Tuning a nanobody against a mycobacterial YCII-related protein

The starting design is a 119-residue nanobody that sits against a helical stretch and a nearby loop of its target, a YCII-related domain-containing protein from Mycobacterium. Every structure and binding effect described here is computed, not measured.

Target sequence: MSTSAHQSALGVGHEVLYFVFSELAGQEPDAIFARLDDHLKFLSQLSSDGILVMGGPLETAEGANSGNGIYVVRAESLAAAEQIVARDPLHQSGIRIPRVNRWNRKKDWSTLPGPGERPWSS

Starting nanobody: QVQLVESGGGLVQAGGSLRLSCAASGYTGTFYWMGWYRQAPGKERELVAGIRSDMRTKYYADSVKGRFTISRDNAKNTVYLQMNSLKPEDTAVYYCAAILDPSYYGMYWGQGTQVTVSS

Numbering is sequential along each chain and follows no antibody scheme. The binder's Trp33, Leu47, Ile99 and Tyr104 gather around target Phe33, whose backbone forms a hydrogen bond with binder Tyr37. Binder Arg52 makes a salt bridge with target Asp30, while the binder's Tyr32 and Tyr104 hydrogen-bond to Asn65 in the target loop. Each candidate is compared with the baseline, meaning the best design so far, and all edits are in the binder.

Q: What does Tyr104→Gln do? This CDR3 tyrosine lies against target Ile32, Phe33, Leu36 and Pro57, as well as its hydrogen-bond partner Asn65.

A: The candidate is predicted to bind better and becomes the baseline. Glutamine keeps the hydrogen bond and still meets target Phe33, Leu36 and Pro57, though not Ile32. A slimmer, flexible side chain may serve this partly polar site more comfortably than a ring.

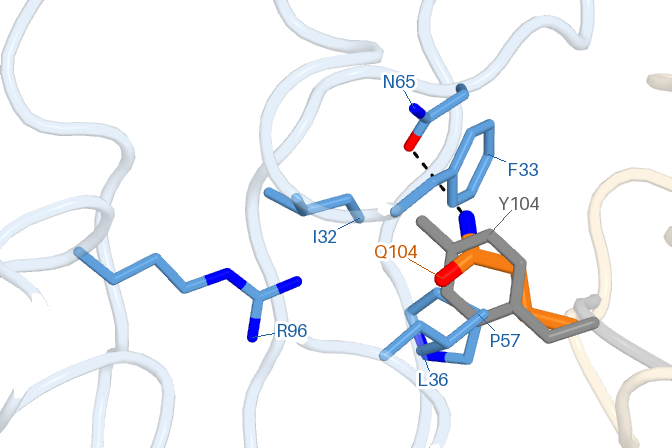
Tyr104→Gln near target Phe33, Leu36, Pro57 and Asn65, with the old side chain gray, the new one orange and target residues blue. The close-ups each come from a single predicted structure, whose polar contacts are dashed; a bond that most other predictions lack is treated as absent in the text.

Q: How does Tyr59→Phe + Ile99→Lys fare? In the baseline, Tyr59 of CDR2 touches target Ala31, and Ile99 of CDR3 rests on target Phe33 and Leu36.

A: It is predicted to bind far worse. Phe59 contacts target Asp30 and Ala31, and Lys99 keeps isoleucine's partners while adding a salt bridge to target Asp37. However, binder Gln104 loses target Phe33 and Leu36. A charge may unsettle this hydrophobic patch, though neither edit is isolated.

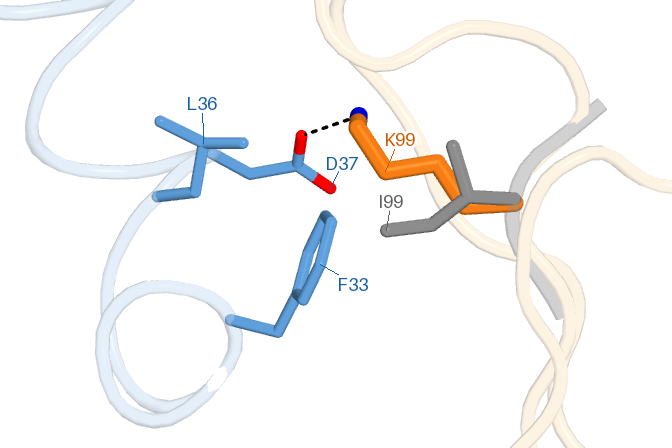
Ile99→Lys with target Phe33, Leu36 and Asp37, the old binder overlaid on the new pose.

Q: What about Tyr59→Leu, which replaces the ring beside target Ala31 with a branched aliphatic group?

A: This candidate is predicted to bind worse. Leucine reaches target Glu28 as well as Ala31, but binder Arg52 loses a hydrogen bond to the target's Asn65 backbone, and binder Leu47 leaves target Phe33. These indirect losses may outweigh the gain.

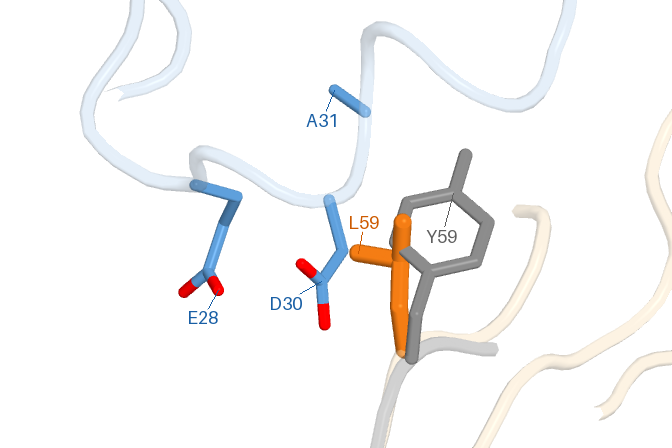
Tyr59→Leu beside target Glu28, Asp30 and Ala31.

Q: In CDR1, Tyr32 leans on target Asn65 and hydrogen-bonds to its backbone. What follows from Tyr32→Asp?

A: Far worse binding is predicted. Aspartate makes no lasting contact with the target, and binder Arg52 also loses its bond to target Asn65. The short side chain probably cannot span the gap to the loop.

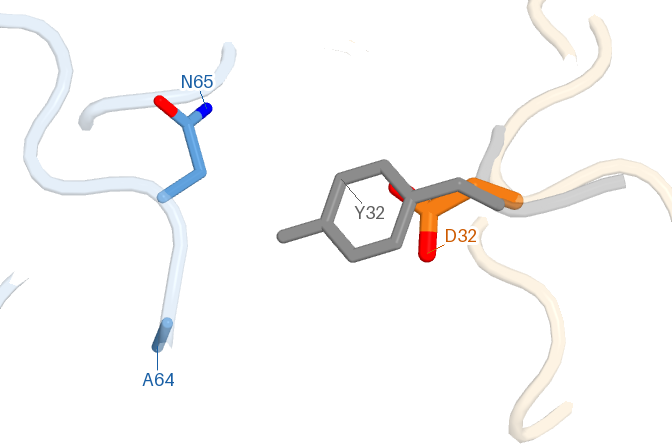
Tyr32→Asp with target Ala64 and Asn65.

Q: What happens with Arg52→Tyr + Tyr105→Ala? Arg52 in CDR2 links target Asp30 and the Asn65 backbone, while Tyr105 in CDR3 only grazes target Leu40.

A: The nanobody is predicted to bind far worse. It cannot be placed reliably on the target, so its new contacts are unknown. Losing the salt bridge is a plausible cause, but either edit could contribute.

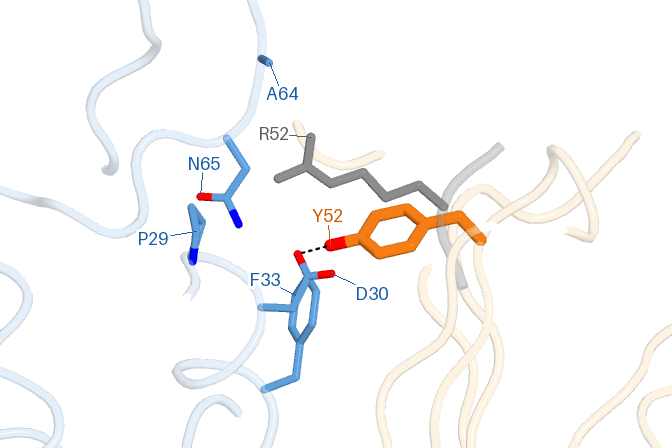
Arg52→Tyr with target Asp30, Phe33 and Asn65.

Q: What is the effect of Thr30→Val + Tyr59→Leu? Thr30 in CDR1 has no persistent target contact, and Tyr59 touches target Ala31.

A: The candidate is predicted to bind better, and both edits join the baseline. Leu59 again meets target Glu28 and Ala31, while Val30 finds no regular partner. Since Tyr59→Leu alone does worse, valine makes the difference in this pairing. Its contacts do not explain why, although it might influence the shape of CDR1.

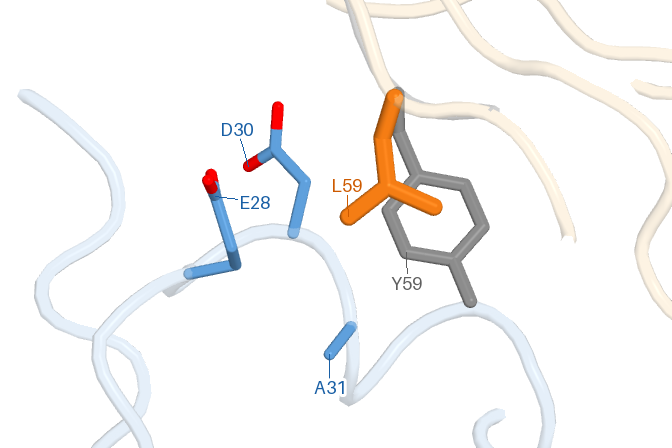
Tyr59→Leu near target Glu28, Asp30 and Ala31.

Q: How about Arg52→Asn + Gly106→Asp? Arg52 holds target Asp30 and Asn65, and Gly106 in CDR3 brushes target Leu40.

A: Predicted binding is far worse. Asn52 hydrogen-bonds to target Asp30, but the salt bridge and the link to Asn65 are gone. Asp106 has no stable target contact, and the binder shifts its position. The shorter, neutral residue at 52 may be a poorer anchor, though this pair cannot apportion the blame.

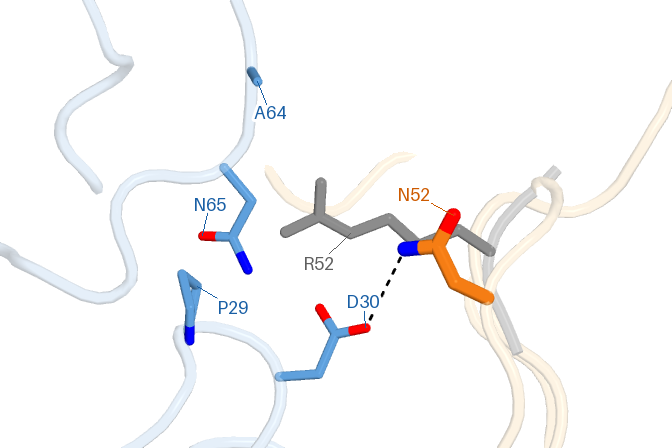
Arg52→Asn with target Pro29, Asp30, Ala64 and Asn65.

Q: Ser103 in CDR3 makes only glancing contact with target Pro57. What does Ser103→Asp do?

A: This version is predicted to bind far worse. The new carboxylate lands near target Glu59, suggesting repulsion between like charges. Binder Tyr32 also loses its hydrogen bond to target Asn65, and binder Ile99 parts from target Leu36.

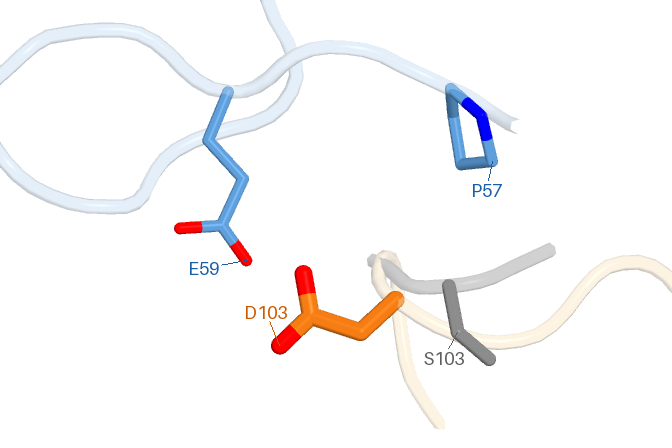
Ser103→Asp beside target Pro57 and Glu59.

Q: Its neighbour Pro102 lies against target Glu59. What comes of Pro102→Glu?

A: It is predicted to bind about the same, so the baseline stays. Glu102 still rests on target Glu59. Perhaps the long side chain can keep that contact while turning its charge away.

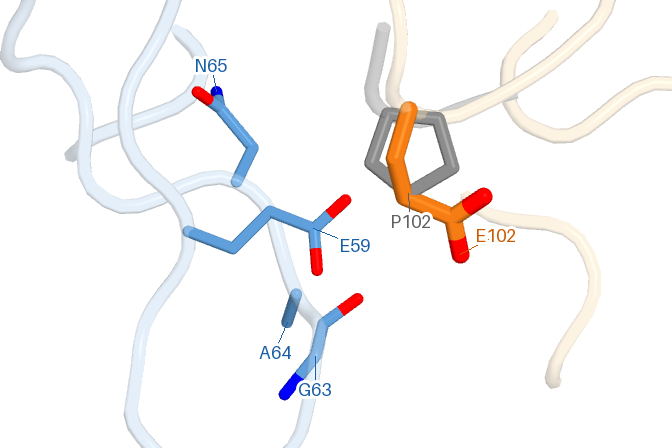
Pro102→Glu with target Glu59, Gly63, Ala64 and Asn65.

Q: What does Tyr32→Trp + Gly106→Leu bring? Tyr32 bonds to the target's Asn65 backbone, and Gly106 is just within reach of target Leu40.

A: The prediction is far worse binding. Trp32 touches target Phe33 and Asn65 without the hydrogen bond, and Leu106 settles on nothing in the target. Binder Arg45 gains a salt bridge to target Asp37 but nears the like-charged Lys41. Added bulk seems not to replace the lost bond, though the edits' effects cannot be separated.

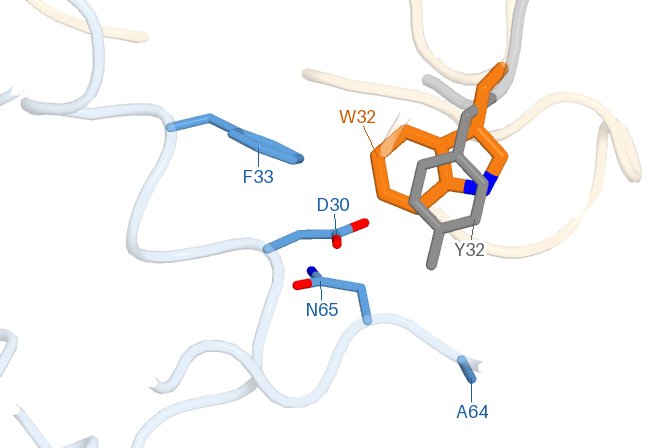
Tyr32→Trp among target Asp30, Phe33, Ala64 and Asn65.

Q: And Tyr32→Phe, which keeps the ring that lies on target Asn65 and removes its hydroxyl?

A: The candidate is predicted to bind far worse. Phe32 contacts target Phe33 instead of Asn65. Aspartate, tryptophan and phenylalanine all forfeit the backbone hydrogen bond, which suggests that this position needs a hydroxyl held at tyrosine's reach.

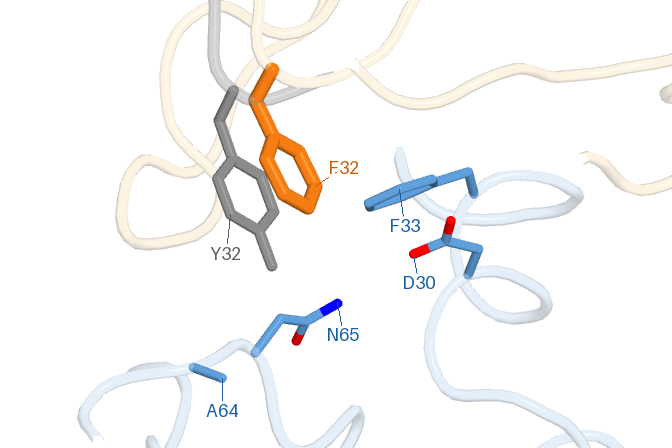
Tyr32→Phe among target Asp30, Phe33, Ala64 and Asn65.

Q: Ile99 spans target Phe33 and Leu36. How does Ile99→Val, one carbon smaller, compare?

A: With valine, the nanobody is predicted to bind far worse. Val99 keeps target Phe33 but misses Leu36, and binder Gln104 loses its packing against target Phe33, Leu36 and Pro57. The extra carbon probably helps seat CDR3 on the hydrophobic patch.

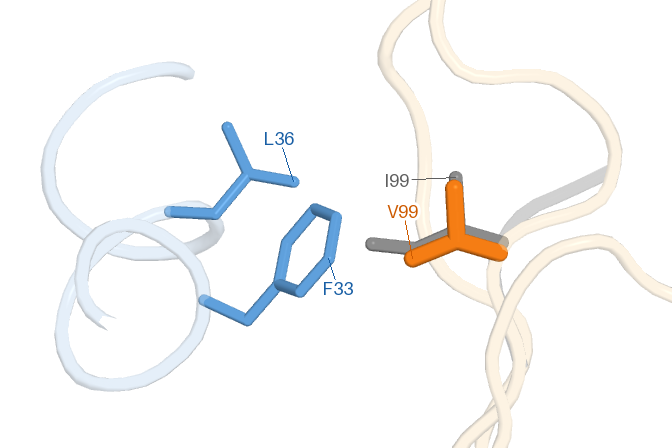
Ile99→Val beside target Phe33 and Leu36.

Q: What about Arg52→Lys, which keeps a positive charge where arginine engages target Asp30 and Asn65?

A: Binding is predicted to be far worse. Lysine touches target Asp30 but forms neither the salt bridge nor the backbone hydrogen bond, and binder Tyr32 lets go of target Asn65. Charge alone appears insufficient, probably because arginine's broad guanidinium group can bond in several directions at once.

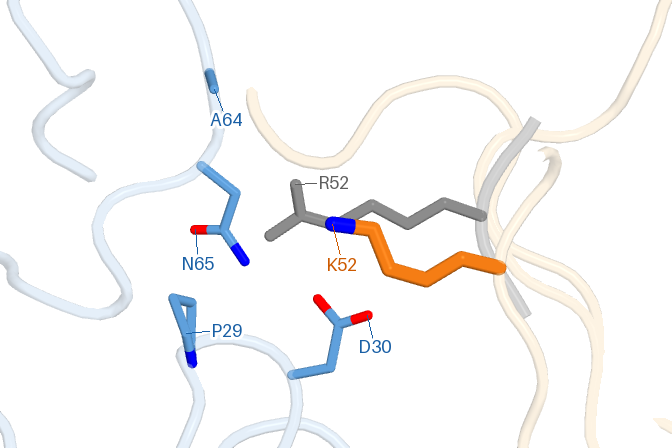
Arg52→Lys with target Pro29, Asp30, Ala64 and Asn65.

Q: How does Ile99→Leu + Ser103→Thr turn out? Ile99 sits on target Phe33 and Leu36, and Ser103 skims target Pro57.

A: This combination is predicted to bind worse. Leu99 keeps the same partners and Thr103 lightly touches target Pro57 and Glu59, but binder Gln104 loses target Phe33 and its hydrogen bond to Asn65. Altered branching at either position may nudge CDR3 out of place.

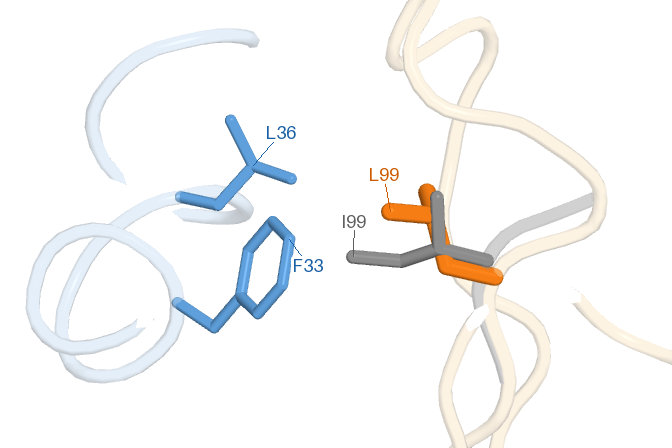
Ile99→Leu beside target Phe33 and Leu36.

Q: What does Arg52→Asn do by itself, at the position bridging target Asp30 and Asn65?

A: It is predicted to bind far worse. Asn52 offers only a hydrogen bond to target Asp30, and binder Gln104 loses its hydrophobic contacts. The edit is therefore costly even without Gly106→Asp, presumably because asparagine lacks arginine's reach and charged head.

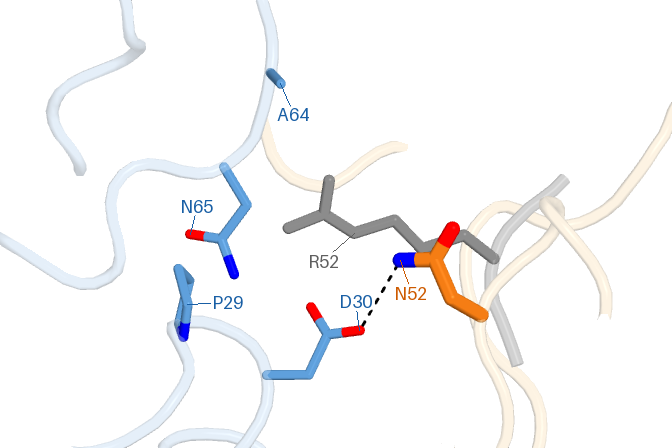
Arg52→Asn near target Pro29, Asp30, Ala64 and Asn65.

Q: What results from Ile99→Val + Ser103→Gly? The isoleucine contacts target Phe33 and Leu36, while the serine scarcely meets target Pro57.

A: Worse binding is predicted. Val99 again misses target Leu36, and Gly103 stays at the fringe of target Pro57. The penalty is smaller than for valine alone, and binder Gln104 keeps its contacts, so glycine's flexibility may let the loop partly adjust.

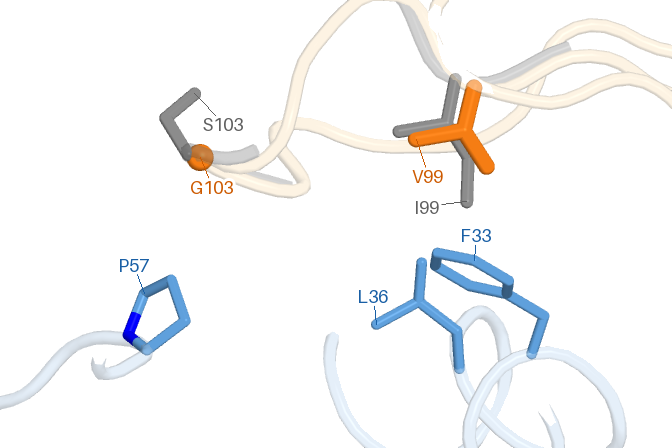
Ile99→Val + Ser103→Gly with target Phe33, Leu36 and Pro57.

Q: How does Arg52→Met + Ser103→Thr compare? Arg52 bonds to target Asp30 and Asn65, and Ser103 borders target Pro57.

A: This candidate is predicted to bind far worse. No dependable bound arrangement emerges, so its contacts cannot be read. Methionine cannot supply arginine's polar bonds, a likely cause in line with the other edits at 52, although threonine may add to the cost.

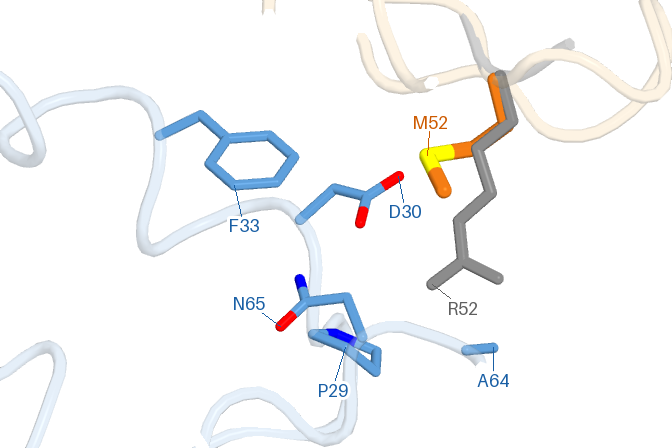
Arg52→Met overlaid on the baseline's pose, with target Asp30, Phe33 and Asn65.

Q: What happens with Pro102→Thr + Tyr105→Asp? Pro102 rests on target Glu59, and Tyr105 has only slight contact with target Leu40.

A: The candidate is predicted to bind better, and both edits are kept. Thr102 hydrogen-bonds to target Glu59 and fits against it and Ala64, while Asp105 remains marginal at target Leu40. A hydroxyl donor facing a carboxylate is an appealing explanation, but neither edit is tested alone.

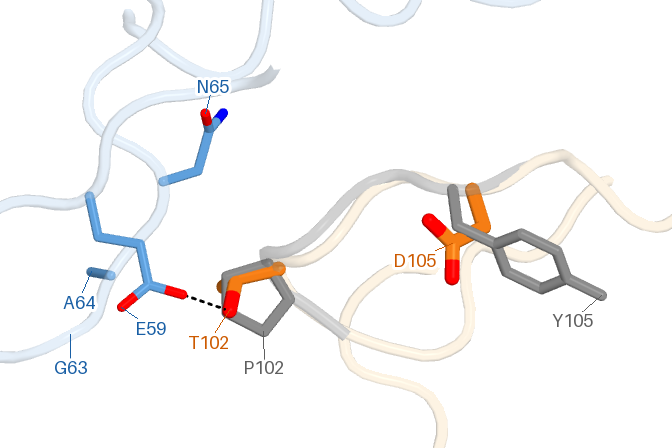
Pro102→Thr + Tyr105→Asp with target Glu59, Gly63, Ala64 and Asn65.

The best design overall carries Thr30→Val + Tyr59→Leu + Pro102→Thr + Tyr104→Gln + Tyr105→Asp. It is predicted to bind far better than the starting nanobody, and its interface is modelled with confidence.

Final nanobody: QVQLVESGGGLVQAGGSLRLSCAASGYTGVFYWMGWYRQAPGKERELVAGIRSDMRTKLYADSVKGRFTISRDNAKNTVYLQMNSLKPEDTAVYYCAAILDTSQDGMYWGQGTQVTVSS

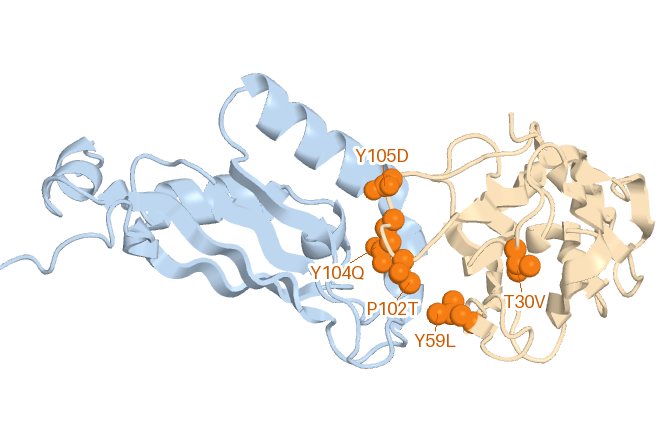
The whole final complex, with the target pale blue, the binder pale orange and the side chains that differ from the start as orange spheres.

Against this target, the predictions favor a closely fitted hydrophobic centre ringed by precise polar bonds. Target Phe33 and Leu36 form that centre, met by the binder's Trp33, Ile99 and Gln104. Isoleucine is the best of the residues tried at binder position 99, and glutamine is preferred to tyrosine at 104. Around them, the favored binder has arginine at 52 to link target Asp30 and Asn65, and tyrosine at 32 to bond to the Asn65 backbone. In the final model, the binder's unedited framework residues Glu44 and Arg45 add salt bridges to target Arg35 and Asp38, respectively.

Other preferences in the binder come as pairs: Leu59 is favored when accompanied by Val30, and Thr102, facing target Glu59, is favored together with Asp105. The predictions argue against replacing binder Tyr32 or Arg52 even with close relatives, against shortening Ile99, and against an aspartate at 103 beside target Glu59. Less directly, they also discourage a positive charge at binder position 99, even one that gains a salt bridge.